The target is a DUF2703 domain-containing protein.

Target sequence: MKHKIELRYWKDCPSWPIAIERLKEIINELKSQGHEIELTLYEVRTDEEAEELRFPGSPTILVDGKDIDEEGARQNPVGLTCRVYNINGKILPVPPLEFIRERIISLLKGK

Starting binder: SKKKRRRFLALLRRFEEDGGSLKEIREIIRALGRNAPELGLSRRAQYLVEIAEAALENDPQDDEDIRLLFAFVEAIVRRELEQ

Computed backbone of the complex, before any changes:
Amino acid sequence: MKHKIELRYWKDCPSWPIAIERLKEIINELKSQGHEIELTLYEVRTDEEAEELRFPGSPTILVDGKDIDEEGARQNPVGLTCRVYNINGKILPVPPLEFIRERIISLLKGK
Amino acid sequence: SKKKRRRFLALLRRFEEDGGSLKEIREIIRALGRNAPELGLSRRAQYLVEIAEAALENDPQDDEDIRLLFAFVEAIVRRELEQ
Repeated sequence: MKHKIELRYWKDCPSWPIAIERLKEIINELKSQGHEIELTLYEVRTDEEAEELRFPGSPTILVDGKDIDEEGARQNPVGLTCRVYNINGKILPVPPLEFIRERIISLLKGK
Repeated sequence: SKKKRRRFLALLRRFEEDGGSLKEIREIIRALGRNAPELGLSRRAQYLVEIAEAALENDPQDDEDIRLLFAFVEAIVRRELEQ
């Protein structure tokens, strides 16, 4: 079964290269285990675009259209902005590698 | 005020060029928090300042995370102050 993973980012938030590196590492692992994954990197460029997408800030990671941290997404302002993650009470500028891995694996299993 | 906006813009530009210590970063984040109403920041800029302030109270907080959160604040606040 083929899965679609999308990273949405705004170039002016400096965390997106780190998020891409972490995401690519995880996807390589999953492909080596036989998963079929299509990765899309999407640059959000304008306020109009961000509003249409209901973009909760950079970086946003979607697995088959579902955010890896859906509740956190609802807490961030929608717009052309940076996204902050609150994970186990810790305020983080980039989702940790293990958090991304666990969420992607969970979402691939038919949530 | 215009005068405060110019002061903070100059401070952020200097910090971007020269860098600074974590002590200075913490002081700037707190100063932005205290002055946010007079600076006329957007909701998303105010939110980012507030969340960066909250992160200063995390225990423990990774120094590199604080630096990156400050870079977020700088990216949005500096652009708004330049307008």

All structures and binding changes described here are computed predictions, not measurements.

In a word or two, what is the predicted binding consequence of the binder mutations A55F+R79D?

Result: Steep decline. In the starting binder, A55 rests against target I91 and R79 forms a salt bridge with target D12. The candidate has no reliably modelled pose. The ring may crowd I91 and the aspartate may repel D12, but their effects cannot be separated.

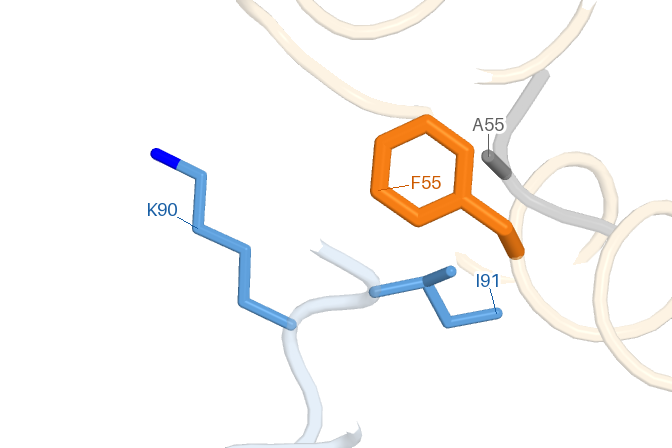
A55F is shown with target K90 and I91, with the old side chain gray, the new one orange and target residues blue. Throughout, dashed lines are the polar contacts of just the one model drawn; the text counts only contacts that most of the models share.

Would A54Y+A55F+I76Y likely compromise the binder's hold on the target?

Result: Yes, the predicted hold is far weaker. Binder A54 and A55 lie by target I91, and binder I76 meets target W10 and T81. With all three enlarged, no dependable pose emerges, which suggests that at least one ring does not fit.

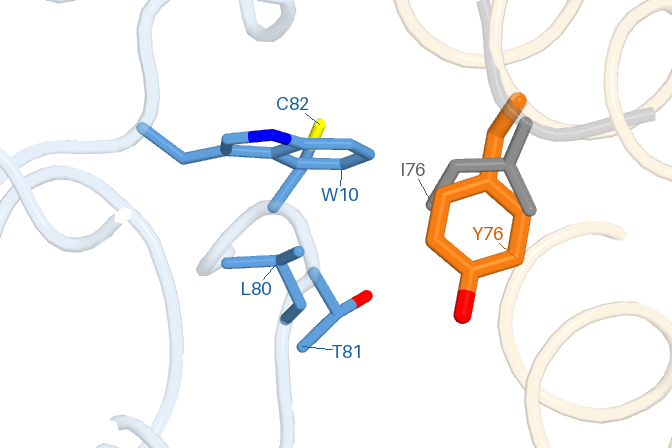
I76Y is laid onto the earlier design's pose, beside target W10, L80, T81 and C82.

If the binder carried R44S+A54M+N58I, would its binding get stronger?

Result: No, predicted binding stays about the same. Serine at binder 44 still touches target T81 but loses arginine's salt bridge to target D47 and hydrogen bond to the target L80 backbone. Binder M54 and I58 both lean on target I91, whose backbone loses its bond to binder N58. The added packing may offset the lost polar contacts.

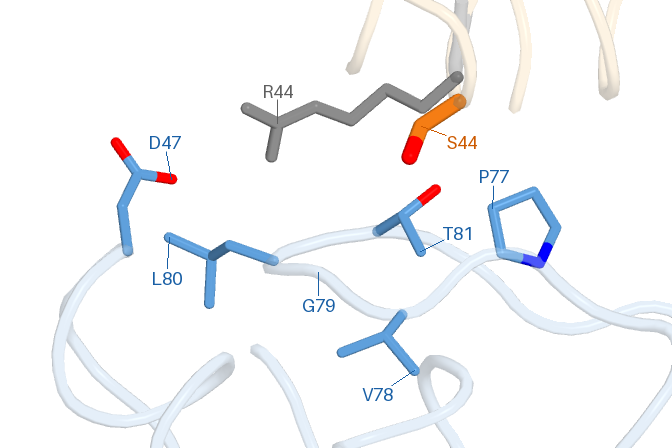
R44S is shown with target D47 and P77 through T81.

Briefly, what is the expected effect of R44L+Y47T on binding?

Result: It is expected to diminish binding. Binder L44 keeps only the contact with target T81, while binder T47 replaces a broad ring against target P77. The previous candidate tolerates losing the same arginine bonds, so the missing ring is a plausible cause, though neither mutation is tested alone.

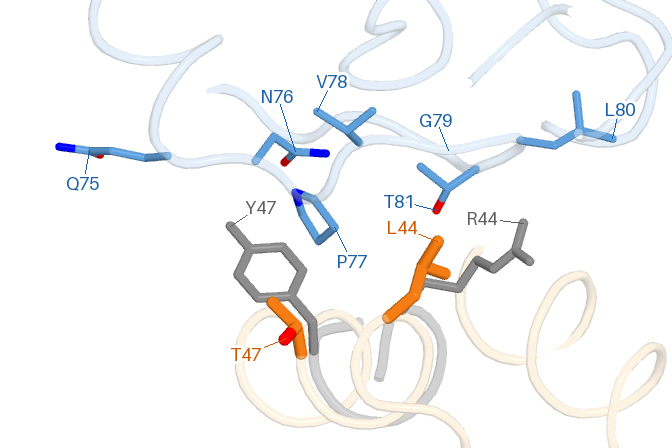
R44L+Y47T is shown with target Q75 through T81.

Is the P60R candidate a stronger or weaker binder than the running best?

Result: Weaker, as modelled. Binder P60, in a loop, only grazes target K90. Arginine reaches target G89 and bonds to the target N88 backbone, but binder D65 and L68 lose contact with target P93 and P14, respectively. The new loop contacts may come at the expense of helix 4's fit.

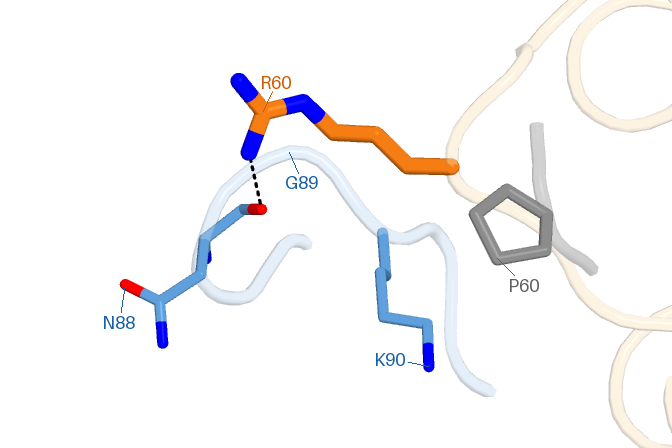
P60R is shown with target N88, G89 and K90.

What is the predicted binding consequence of A54P?

Result: Decline. The binder alanine's faint contact with target I91 disappears, as does binder N58's bond to that residue's backbone. Proline lacks the backbone NH that a helix uses, so it probably distorts helix 3.

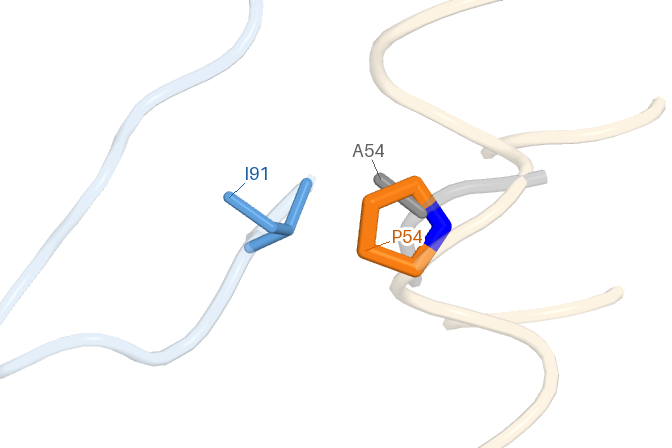
A54P is shown with target I91.

Would A55W likely compromise the binder's hold?

Result: Yes, the predicted loss is severe. Alanine tucks against target I91, whereas tryptophan leaves the binder without a trustworthy pose. Together with both candidates containing A55F, this suggests that the site has little room for a large side chain.

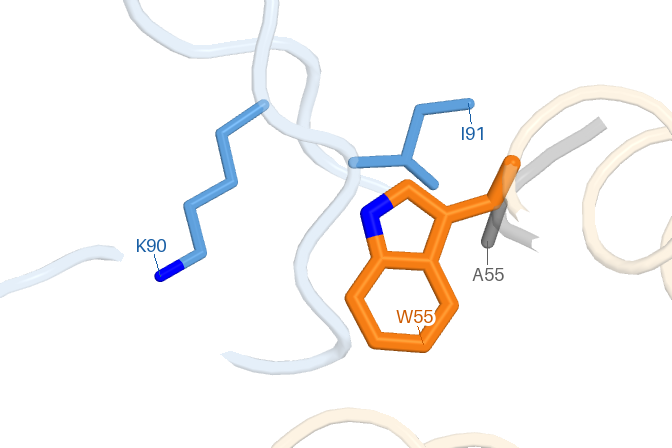
A55W is shown with target K90 and I91.

If the binder carried F72Q, would its binding get stronger?

Result: Yes, it is predicted to get stronger, and this candidate becomes the running best. On binder helix 4, F72 contacts target P14, S15, C82, V84 and P93. Glutamine stays against P14, C82 and P93 and hydrogen-bonds to S15. A slimmer, polar side chain seems to suit this partly polar site.

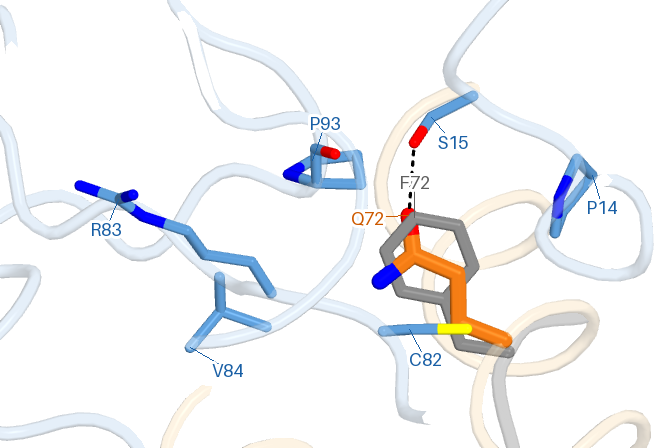
F72Q is shown with target P14, S15, C82, R83, V84 and P93.

In short, what effect should R79K have on binding?

Result: Essentially none is expected, and the mutation is not kept. In the running best, binder R79 lies against target W10 and now pairs with target D47. Lysine retains the W10 contact without the salt bridge, suggesting that the bridge adds little.

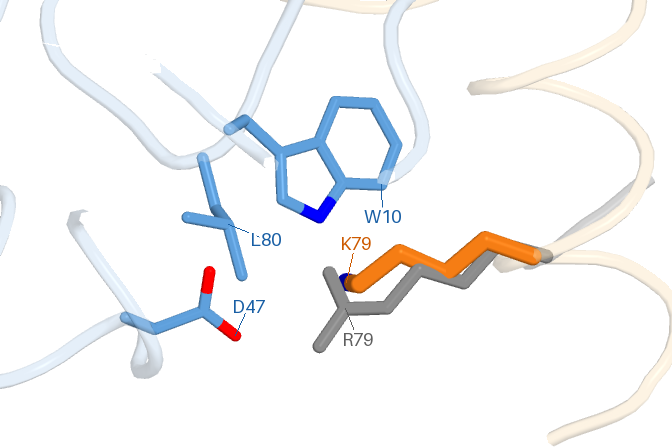
R79K is shown with target W10, D47 and L80.

Is the L48K candidate a stronger or weaker binder than the running best?

Result: It is predicted to be much weaker. Binder L48 sits against target C82, whereas lysine only skims target C82, R83 and V84. Binder I76 also loses target T81. Placing a charge where leucine provides nonpolar packing is probably costly.

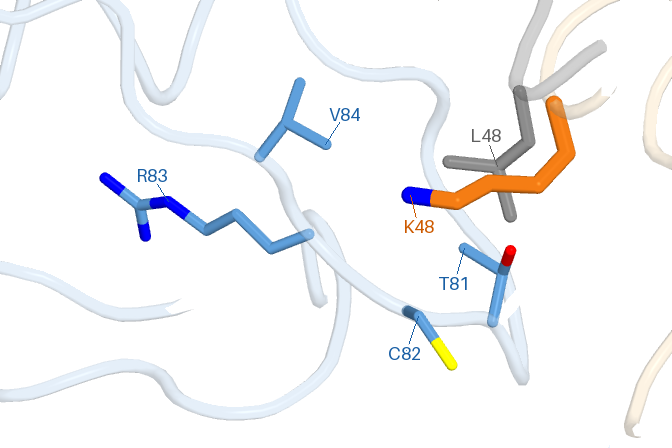
L48K is shown with target T81 through V84.

What verdict describes the predicted effect of I76F on binding?

Result: Decline. Binder position 76 trades target T81 for target W10. Hydrogen bonds appear elsewhere, but binder R44 and I51 lose their packing against target P77 and I91, respectively. The rigid ring may shift how the helices sit.

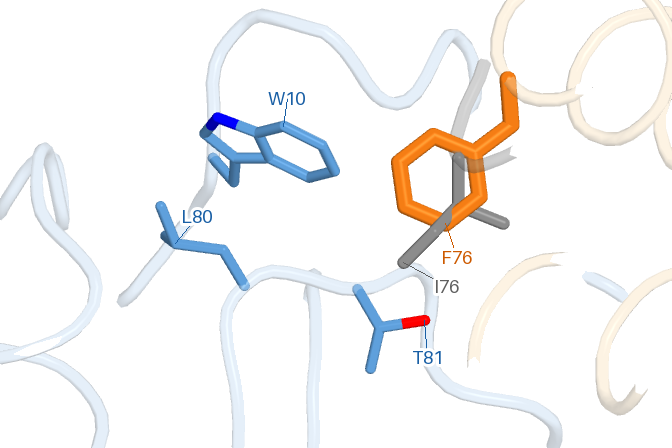
I76F is shown with target W10, L80 and T81.

Would Q72Y likely compromise the binder's hold?

Result: Yes, the modelled hold loosens. Tyrosine preserves glutamine's contacts, including the bond to target S15, and also reaches target V84 and bonds to the target P93 backbone. These contacts do not explain the decline, though both aromatics tried here trail glutamine, hinting that bulk is a drawback.

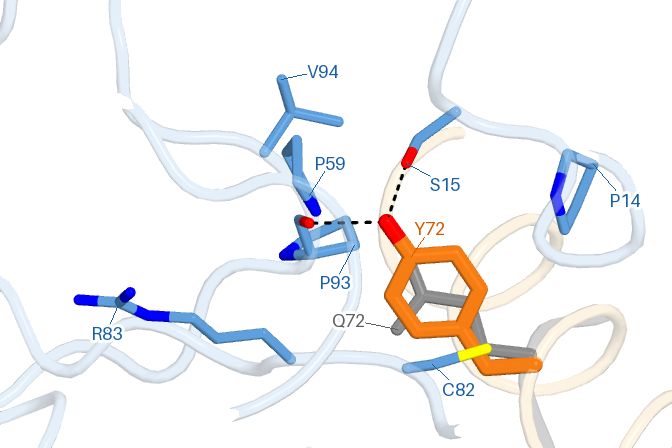
Q72Y is shown with target P14, S15, P59, C82, R83, P93 and V94.

If the binder carried Y47K+Q61A, would its binding get stronger?

Result: No, it is predicted to weaken. Lysine at binder 47 keeps target P77 but loses target N76. Alanine at binder 61 gives up both the contact with target K90 and the bond to the target I91 backbone. Either loss could matter.

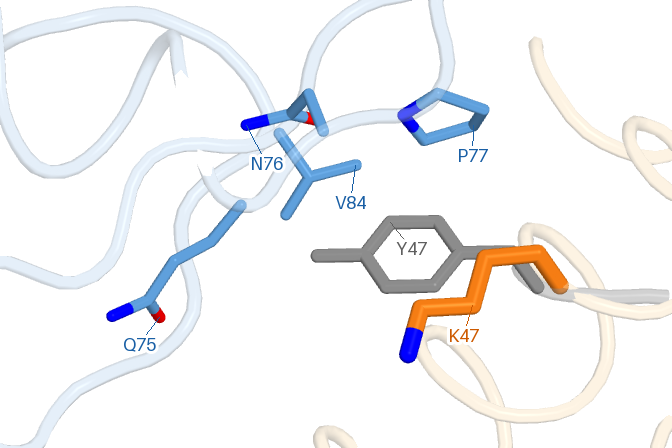
Y47K is shown with target Q75, N76, P77 and V84.

Briefly, what is the expected effect of Y47F?

Result: Binding is expected to stay about level, so the running best stands. Like tyrosine, phenylalanine covers target N76 and P77, and it also touches target V84. The hydroxyl appears dispensable.

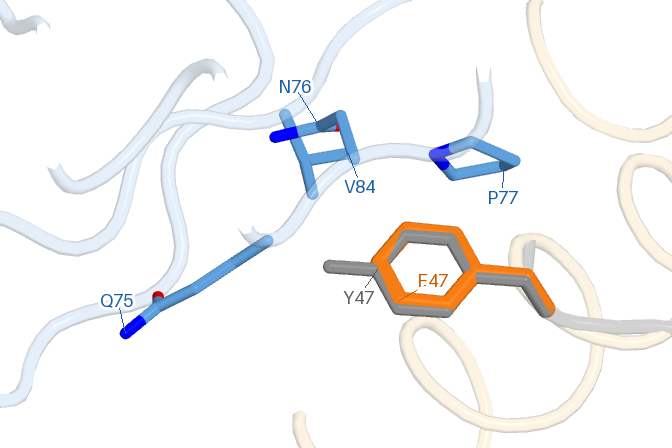
Y47F is shown with target Q75, N76, P77 and V84.

Is the I76K+R79Y candidate a stronger or weaker binder than the running best?

Result: Stronger, by prediction, and both mutations are carried forward. Binder K76 keeps isoleucine's contact with target T81, adds target W10 and bonds to the target L80 backbone. Binder Y79 lies against W10 and L80, with a hydrogen bond to target D47 replacing the salt bridge. Lysine's flexible stem and charged tip may suit a site offering both packing and a backbone partner, but the credit belongs to the pair.

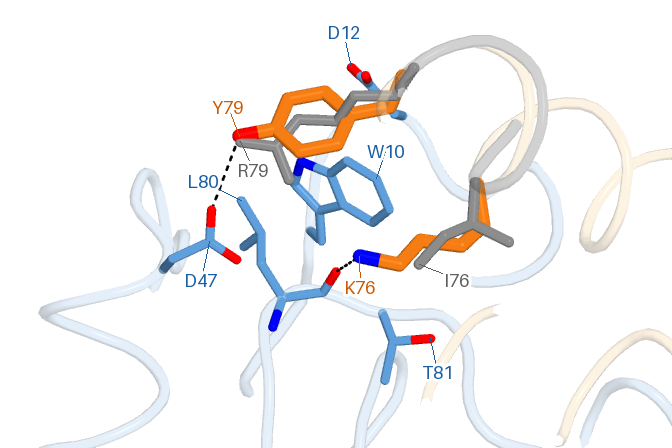
I76K+R79Y is shown with target W10, D12, D47, L80 and T81.

In a word or two, what is the predicted binding consequence of N58Q+Q61M+L69D?

Result: Sharp decline. Binder position 58 remains marginal, while binder M61 cannot make glutamine's bond to the target I91 backbone. Binder D69 puts a charge where leucine brushes the nonpolar target residues V84, I91 and P93. Both the lost bond and the charge are plausible causes.

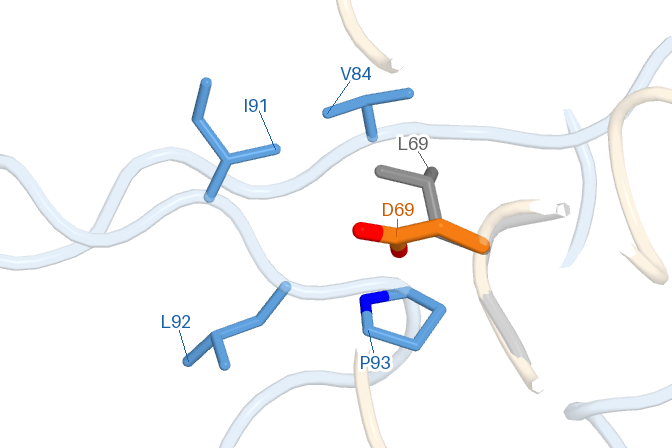
L69D is shown with target V84, I91, L92 and P93.

Would Y47F+L56M+P60G likely compromise the binder's hold?

Result: Unlikely; the hold is predicted to tighten, making this the running best. Binder F47 still covers target N76 and P77, binder 56 still has no steady target contact, and binder G60 grazes target K90 as proline does. Elsewhere, binder Q61 gains target K90 and binder L69 settles against target V84 and I91, although some other contacts are lost. Since Y47F alone is neutral in an earlier design, the other mutations may help by letting the loop adjust, but neither is isolated.

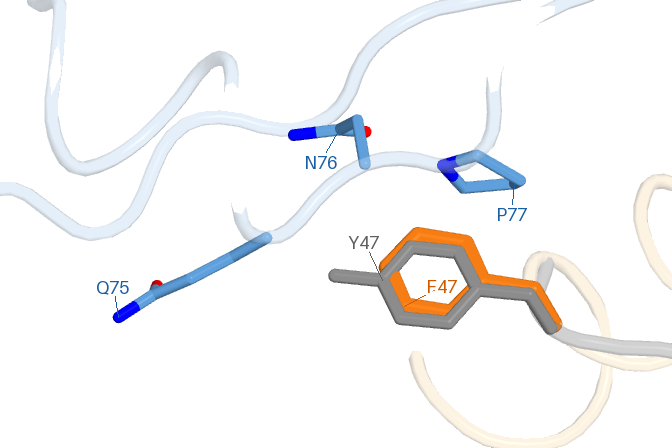
Y47F is shown with target Q75, N76 and P77.

The best design overall carries Y47F+L56M+P60G+F72Q+I76K+R79Y. It has a confidently modelled interface and is predicted to bind far better than the starting binder.

Final binder: SKKKRRRFLALLRRFEEDGGSLKEIREIIRALGRNAPELGLSRRAQFLVEIAEAAMENDGQDDEDIRLLFAQVEAKVRYELEQ

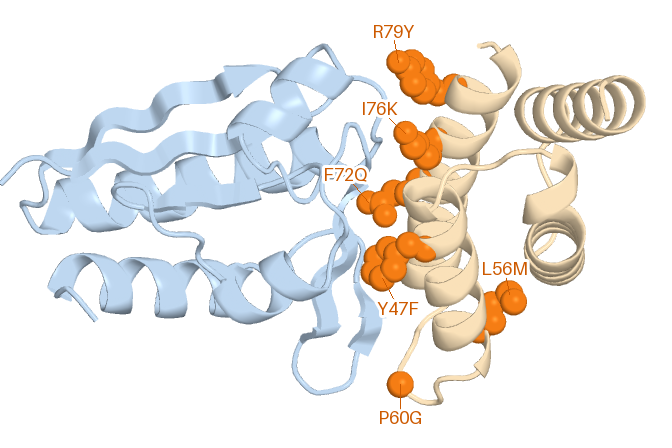
The whole final complex is shown with the target pale blue, the binder pale orange and side chains that differ from the start as orange spheres.

Against this target, the predictions favor mostly nonpolar packing from binder helix 3: an aromatic ring at 47 against target N76 and P77, leucine at 48 against target C82, isoleucine at 51 against target V84, and a small alanine at 55 against target I91. In the following binder loop, they favor keeping Q61 for its bond to the target I91 backbone.

On binder helix 4, they favor leucines at 68 and 69 around target P93, glutamine at 72 bonding to target S15, and the K76 and Y79 pair against target W10 and L80. Salt bridges to target D47 appear optional. The binder changes to avoid are aromatic bulk at 55, 72 or 76, proline at 54, arginine at 60, lysine at 48 and, less certainly, aspartate at 69.